User: What is the target, and where does the binder sit on it?

Model: It is a bacterial ketosteroid isomerase homolog. The site combines several loops with parts of nearby helices and strands, offering aromatic side chains, aliphatic patches and exposed backbone. Every structure and binding outcome discussed here is a computational prediction rather than a measurement.

User: Here is the target: MKSDDLDSAIEQSHAALSAILKGDPSLYKALYSHTEDVTLGNPFGPYARGRKQVEATLEGAASHYRDGEGTGVELVAKYVSDGLACVVEVERGRTKVGGAEELVAVAVRVTSLFRLEQGAWKLVHRHADPITTPRPASSVISR

And the starting 63-residue minibinder: SKWSDEDREEILERALKKAKEAGNEGAILLIKNMAKNPEYVKKQMDKFDTKEDIIKDIMSFGF

Folding the sequences together gives this model.
Amino acid sequence: MKSDDLDSAIEQSHAALSAILKGDPSLYKALYSHTEDVTLGNPFGPYARGRKQVEATLEGAASHYRDGEGTGVELVAKYVSDGLACVVEVERGRTKVGGAEELVAVAVRVTSLFRLEQGAWKLVHRHADPITTPRPASSVISR
Amino acid sequence: SKWSDEDREEILERALKKAKEAGNEGAILLIKNMAKNPEYVKKQMDKFDTKEDIIKDIMSFGF
């Protein structure tokens, strides 16, 4: 039951990816917990902390995508213990960005934390980055 | 739109400078596409009250 419920939450996260690439953040907002300790690290900016900031970030990101969809999700690892799960994936999709008409391929590494809350697995943290191929070591230099 | 063409150009230039200094390839892509579509940019800018908030939105772009 708990493992099956987690697999359903993971599938919901994949649907949320396709929706946000269409400009619709609603599935991510529904999957995210309403607790104040939620976080979102999208690939290009600082972390959002708390439900209000996470929602605003999802809405902002969605507003720049149109006509997209997820094209594949590769499971790398899944760790489950005591009502907390960590899911490591590579997400791939296609979308139109920033008012452009061309579809571009997108890919990110993702770590997601789900927490079992009152019988439902909710997303409490997502970290995404674009490092799906090697990057030069200089990319870590802080300015 | 409450933003002039000059406001739009300034915001994109400031955002691009920040994105390049930060190595923010997502923001650079977004800005490049926005520069090709000024009506889209004005619609997006109208969601915000300050230029700083618009630049913050561009710099935080992701999925």
């Amino acid at each position: 039951m708990k493992s099956d419920d987690l697999d359903s939450a993971i599938e919901q996260s994949h649907a949320a990816l396709s929706a946000i690439l269409k400009g619709d953040p609603s599935l991510y907002k529904a999957l995210y917990s309403h607790t104040e300790d939620v976080t979102l690290g999208n690939p290009f900016g600082p972390y959002a902390r708390g439900r209000k900031q996470v929602e605003a970030t999802l809405e902002g990101a969605a507003s720049h995508y149109r006509d997209g969809e997820g094209t594949g999700v590769e499971l790398v690892a899944k760790y489950v213990s005591d009502g907390l799960a960590c899911v490591v994936e590579v997400e791939r999709g296609r979308t139109k960005v920033g008012g452009a008409e061309e579809l571009v391929a997108v890919a990110v590494r993702v770590t997601s934390l789900f927490r079992l809350e009152q019988g439902a697995w909710k997303l409490v943290h997502r970290h995404a980055d674009p490092i799906t191929t090697p990057r030069p070591a200089s990319s870590v230099i802080s300015r | 739109s409450k933003w002039s063409d000059e406001d739009r150009e300034e915001i994109l230039e400031r955002a691009l400078k920040k994105a390049k200094e930060a190595g923010n390839e997502g923001a650079i892509l977004l800005i490049k596409n926005m520069a090709k579509n000024p009506e889209y940019v004005k619609k997006q800018m109208d969601k915000f009250d300050t230029k700083e908030d618009i630049i913050k939105d561009i710099m935080s772009f992701g999925f």

Each variant mutates the parent, the best binder so far. Take Y to R at position 40 and D to G at position 57. Both old residues hydrogen-bond to target H64, and Y40 also contacts target S63, G98 and G99. Is this predicted to strengthen or weaken binding?

Model: Predicted to weaken it. No reliable bound arrangement emerges, possibly because target H64 loses both hydrogen-bond partners.

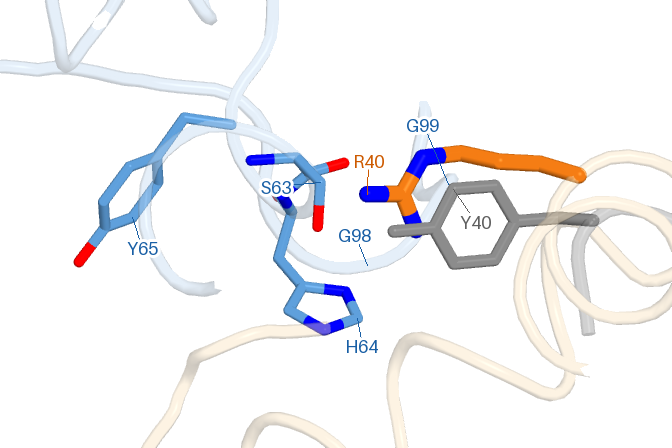
Y to R at position 40, overlaid on the parent's pose near target S63, H64 and G99, with the old side chain gray, the new one orange and target residues blue. Dashes in these pictures mark polar contacts in a single prediction; only those that persist from model to model count as bonds in the text.

User: Binder L29 grazes target V97, and N37 hydrogen-bonds to the backbone of target G99. Does L to Y at position 29, with N to H at position 37, weaken binding?

Model: No, it strengthens predicted binding, and this becomes the parent. Y29 lies against target V97 and V104, while H37 keeps the hydrogen bond and packs against target G99 and A100. Either larger side chain could help by covering more surface.

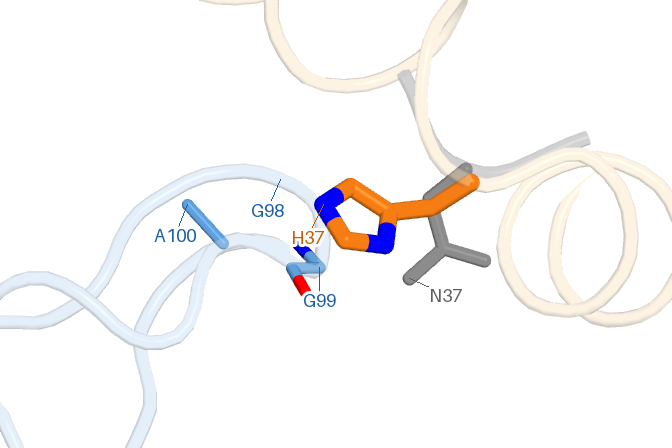
N to H at position 37, beside target G98, G99 and A100.

User: What happens with H to N at position 37 and G to M at position 62? H37 has those loop contacts, while G62, in the binder's tail, only skims target N42, P43, F44, A61 and Y65.

Model: Predicted binding improves, and both mutations carry forward. N37 retains just the hydrogen bond. M62 rests against target N42, F44 and G45, pairing backbones with F44. That added grip probably outweighs the packing lost elsewhere.

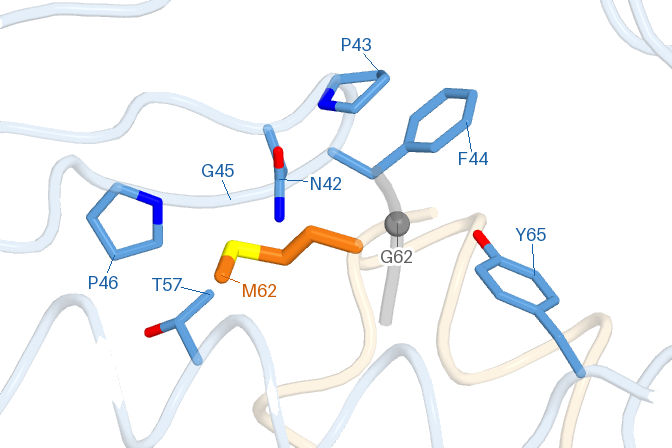
G to M at position 62, beside target N42, F44 and G45.

User: Is Y to H at position 40, with Q to P at position 44, an upgrade? In the binder's third helix, Y40 hydrogen-bonds to target S63 and H64, and Q44 touches that histidine.

Model: No, a large predicted downgrade. H40 instead meets target R66, G99 and E101, and P44 hardly reaches target S63. Giving up the histidine contacts is a plausible cause.

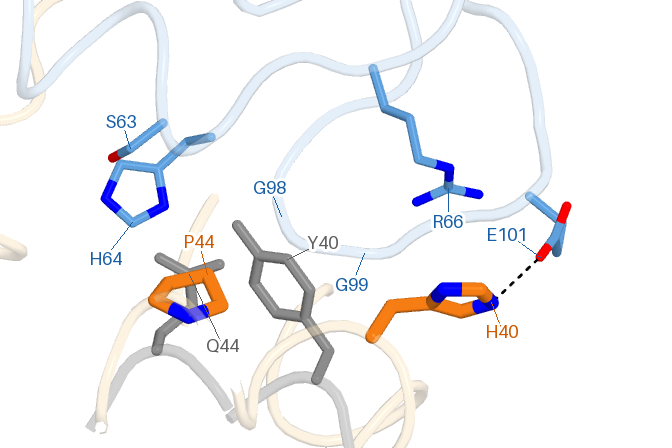
Y to H at position 40 and Q to P at position 44, near target S63, H64, R66 and E101.

User: Binder Q44 touches target H64, and S60 has no lasting contact. True or false: Q to P at position 44, with S to G at position 60, would favor binding.

Model: False; predicted binding is about the same, so the parent stays. P44 meets target S63 and the G60 backbone hydrogen-bonds to target N42, while binder N37 and Y40 each lose a hydrogen bond. Gains and losses may cancel. Proline's tolerance here suggests that replacing Y40 drove the previous drop.

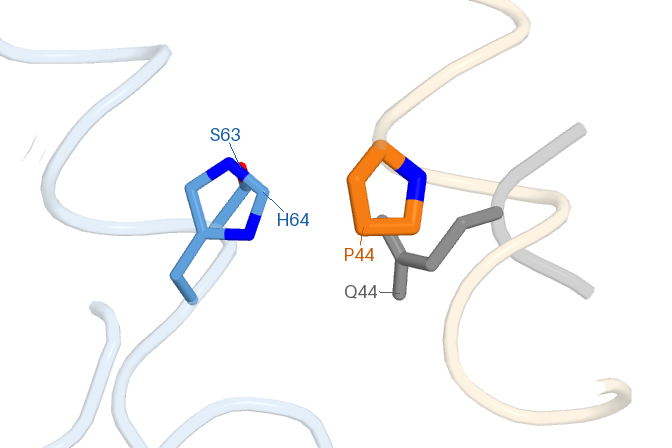
Q to P at position 44, beside target S63 and H64.

User: Binder L30 leans on target H64, and F63 on target P43, F44, Y65, V97 and V106. Would L to A at position 30, with F to Y at position 63, strengthen or weaken binding?

Model: It is predicted to weaken it greatly, with no convincing placement. Alanine may leave a gap, and tyrosine's hydroxyl may suit those largely nonpolar surroundings poorly.

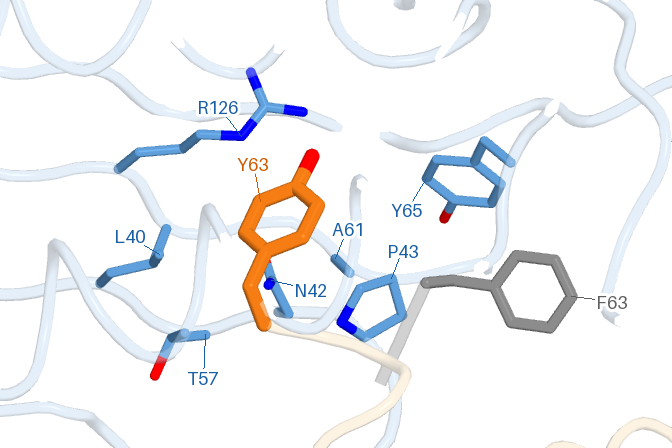
F to Y at position 63, overlaid on the parent's pose near target P43, Y65 and R126.

User: Binder G26 brushes target F44. N33 hydrogen-bonds to the backbone of target V97 and touches target G98 and A100. Does G to A at position 26, with N to L at position 33, weaken binding?

Model: Yes, in the prediction it does. A26 contacts target F44, and L33 contacts target V97 and A100. Leucine's side chain cannot hydrogen-bond, which may cost more than the new packing returns.

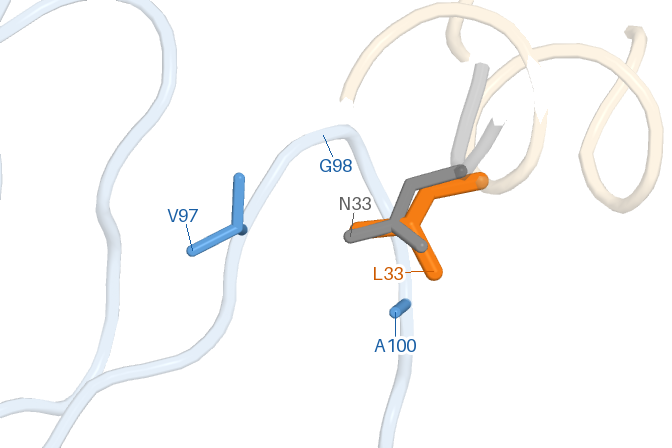
N to L at position 33, beside target V97, G98 and A100.

User: What happens if N to L at position 33 comes with M to G at position 62? The old residues hold the target loops around V97 and F44, respectively.

Model: Predicted binding gets much weaker, and the binder's position is uncertain. Loosening both loops together could explain that.

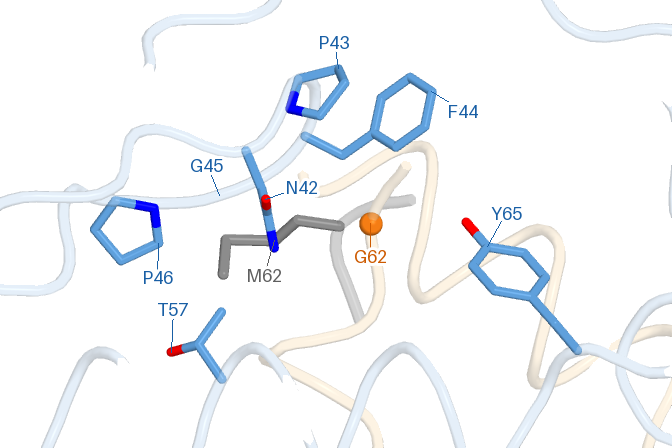
M to G at position 62, near target N42, F44 and G45.

User: Is L to A at position 30, with D to R at position 57, an upgrade? L30 packs against target H64, and D57 hydrogen-bonds to it.

Model: No, a steep predicted downgrade, without a trustworthy complex. Arginine cannot accept a hydrogen bond as aspartate does, and alanine is short, so the histidine probably loses both kinds of support.

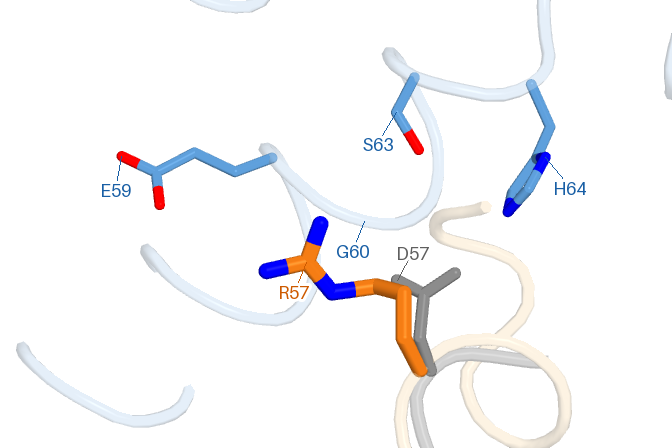
D to R at position 57, overlaid on the parent's pose near target E59, S63 and H64.

User: Binder N37 bonds to target G99, and F61 nestles among target A61, H64, Y65 and V97. True or false: N to Y at position 37, with F to I at position 61, would favor binding.

Model: False; it is expected to disfavor binding strongly. Y37 touches target G99 and A100 without the hydrogen bond, and I61 keeps only target H64 and Y65. Isoleucine may fill that space less well than a ring, though either mutation could be responsible.

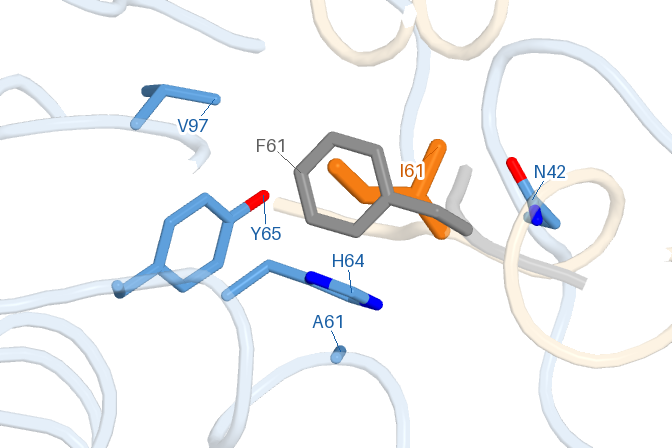
F to I at position 61, among target A61, H64, Y65 and V97.

User: Would Y to D at position 40, with M to G at position 62, strengthen or weaken binding? Y40 bridges target H64 and G99, and M62 lies along the target's F44 loop.

Model: It is predicted to weaken it sharply. Both replacements make only glancing contact, so shortening them likely removes two anchors.

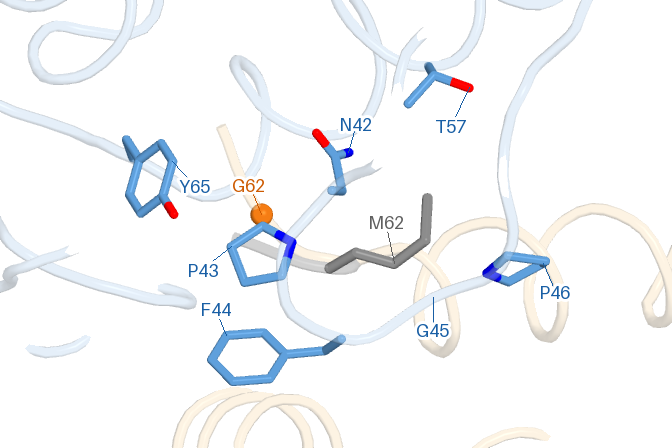
M to G at position 62, beside target N42, P43, F44 and Y65.

User: Binder N24 grazes target F44, while F63 contacts that ring and neighbors including target Y65 and V97. Does N to V at position 24, with F to W at position 63, weaken binding?

Model: Yes, predicted binding falls a long way. Yet V24 packs against target F44, and W63 reaches target L17, I20, L21, Y65 and R126 and hydrogen-bonds to target Y28. Binder F61 loses target V97, but the contacts do not readily explain so large a drop.

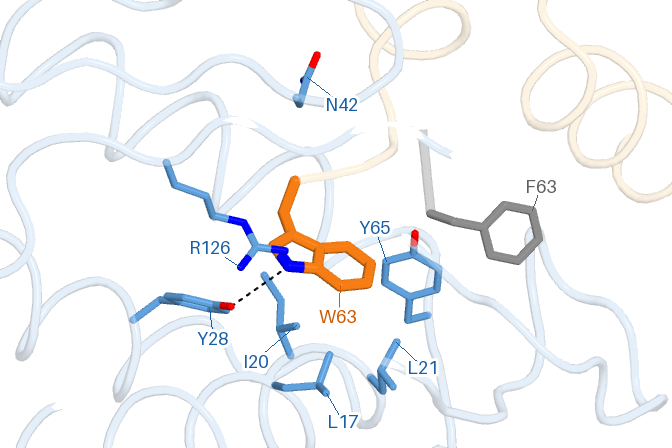
F to W at position 63, with the parent overlaid on the new pose, near target L17, I20, Y28 and Y65.

User: What happens with N to L at position 37 and D to Y at position 57? The old residues hydrogen-bond to target G99 and H64, respectively.

Model: Modelled binding gets far weaker, and no dependable pose appears. Short polar side chains probably suit these partners better than greasy or bulky ones.

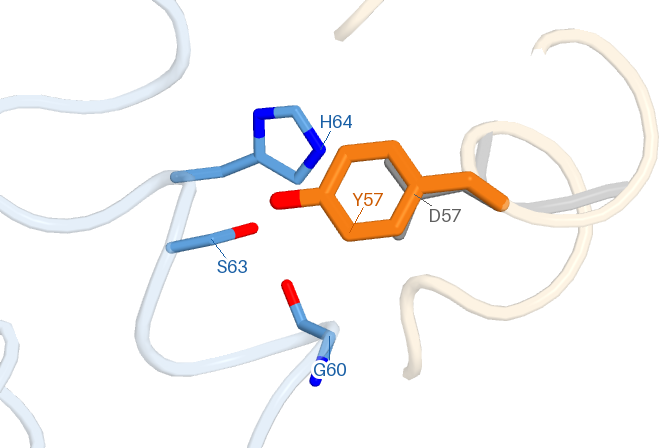
D to Y at position 57, overlaid on the parent's pose near target G60, S63 and H64.

User: Is M to S at position 34, with M to I at position 62, an upgrade? M34 touches target G98, and M62 both packs and pairs backbones with target F44.

Model: No, a predicted downgrade. S34 makes no stable contact, and I62 keeps the packing but loses the backbone bond, perhaps because it branches close to the main chain. Binder N37 and Y40 also lose hydrogen bonds, which a new salt bridge from binder K36 to target E102 apparently cannot offset.

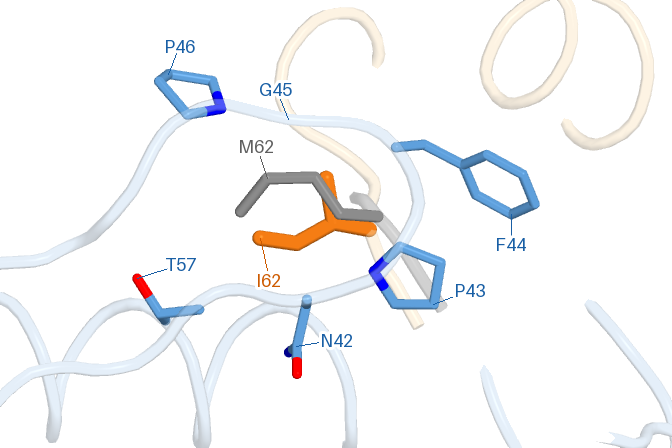
M to I at position 62, beside target N42, F44, G45 and T57.

User: In the binder's second helix, E25 rests on target F44 and L30 on target H64. True or false: E to D at position 25, with L to I at position 30, would favor binding.

Model: False; it would heavily disfavor predicted binding, leaving no credible pose to inspect. Both mutations look conservative, but they alter reach or shape and are less favorable in helices, which might matter here.

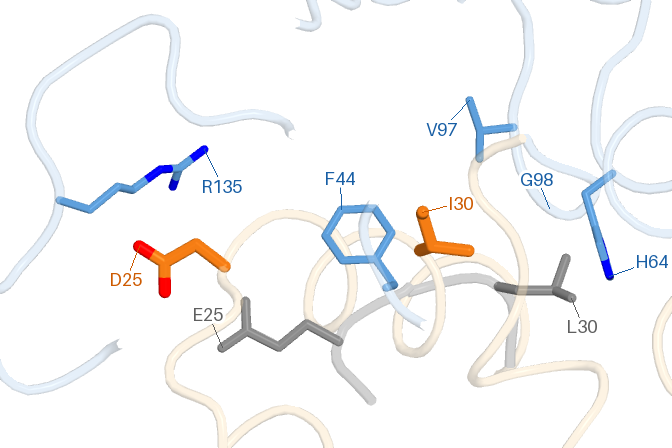
L to I at position 30 and E to D at position 25, near target F44, H64, V97 and R135.

User: Neither A22 in the binder's first helix nor S60 in its fourth has a steady target contact. Would A to E at position 22, with S to G at position 60, strengthen or weaken binding?

Model: It is predicted to strengthen it, making this the parent. E22 only brushes target R143, while the G60 backbone hydrogen-bonds to target N42. Binder Y29, L30 and Y40 gain packing, though some is lost elsewhere. Glycine may let the tail settle and glutamate may add charge attraction, but neither is tested alone.

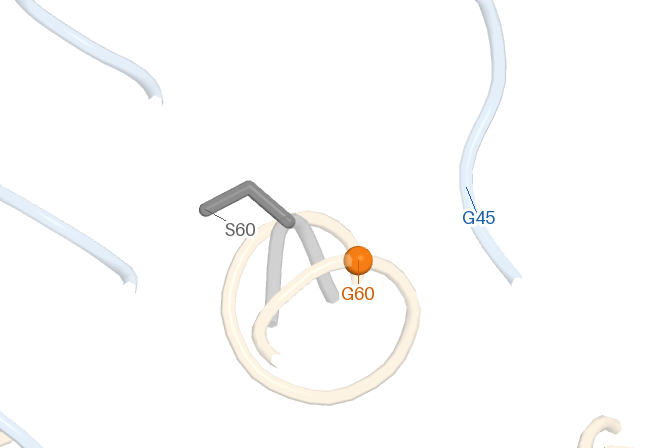
S to G at position 60, near target G45.

User: Does Y to W at position 40, with F to A at position 61, weaken binding? Y40 hydrogen-bonds to target H64 and packs against it and target G98 and G99, while F61 contacts target H64, Y65 and V97.

Model: Yes, the predicted loss is large. W40 preserves the packing without the hydrogen bond, and binder A61 reaches only target H64. The missing bond and the missing ring could both contribute.

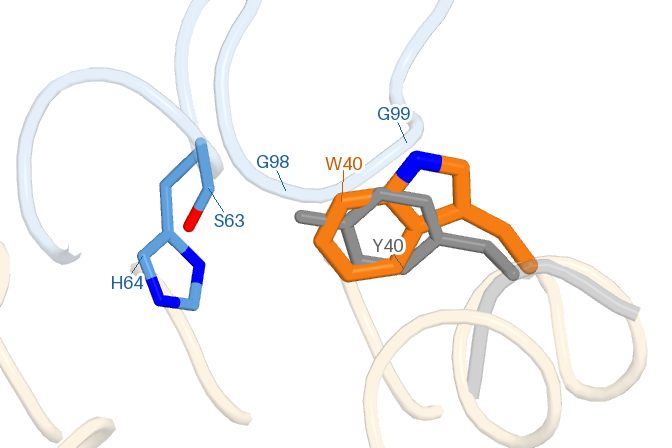
Y to W at position 40, beside target H64, G98 and G99.

User: What happens with E to A at position 22 and M to G at position 62? E22 skims target R143, while M62 covers target P43 and F44 and bonds through its backbone to target N42.

Model: Predicted binding gets much weaker. A22 has no steady contact, and G62 keeps the backbone bond but loses the packing. Since E22 made so little contact, losing methionine is the likelier cause.

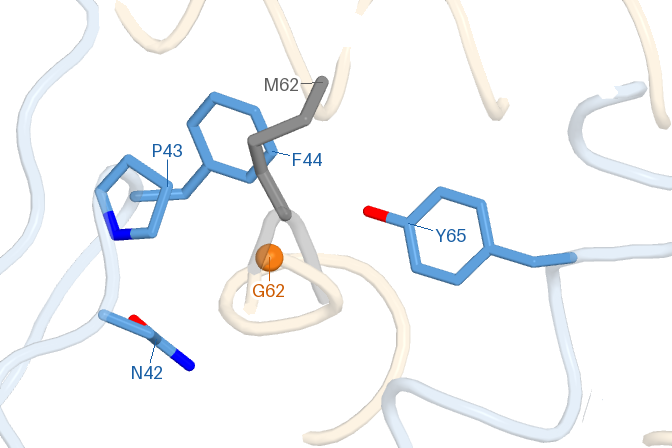
M to G at position 62, beside target N42, P43 and F44.

User: Which design is best overall?

Model: It carries A to E at position 22, L to Y at position 29, S to G at position 60 and G to M at position 62. Its predicted binding is far better than the starting design's, and its interface is modelled with confidence.

Its sequence is: SKWSDEDREEILERALKKAKEEGNEGAIYLIKNMAKNPEYVKKQMDKFDTKEDIIKDIMGFMF

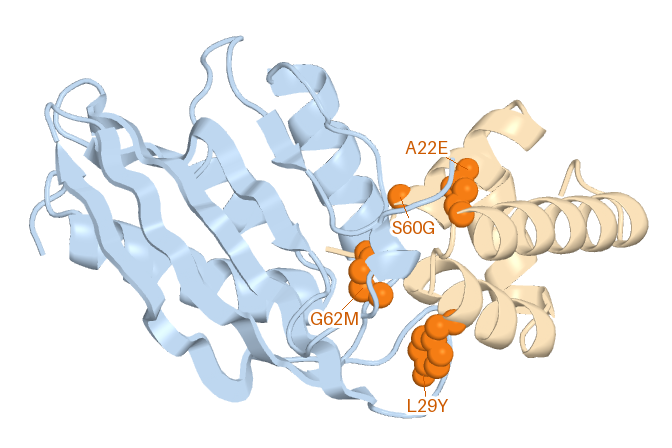
The final complex, with the target pale blue, the binder pale orange and side chains that differ from the start as orange spheres.

User: What does this target want from a binder?

Model: The predictions favor a hydrophobic tail: F61 against target H64, Y65 and V97, M62 over target P43 and F44, and F63 among target L17, I20, Y28, L58 and Y65. Just before it, glycine suits binder position 60, whose backbone bonds to target N42.

They also favor surrounding target H64 with a leucine at binder position 30 and hydrogen-bonding tyrosine and aspartate at 40 and 57. Asparagines at binder positions 33 and 37 match the exposed backbone of target V97 and G99, while an aromatic residue at 29 covers target V97 and V104.

Because mutations came in pairs, these individual roles are inferences. Still, the predictions argue against shrinking binder positions 30, 61 or 62, enlarging F63, or trading hydrogen-bonding side chains for extra packing.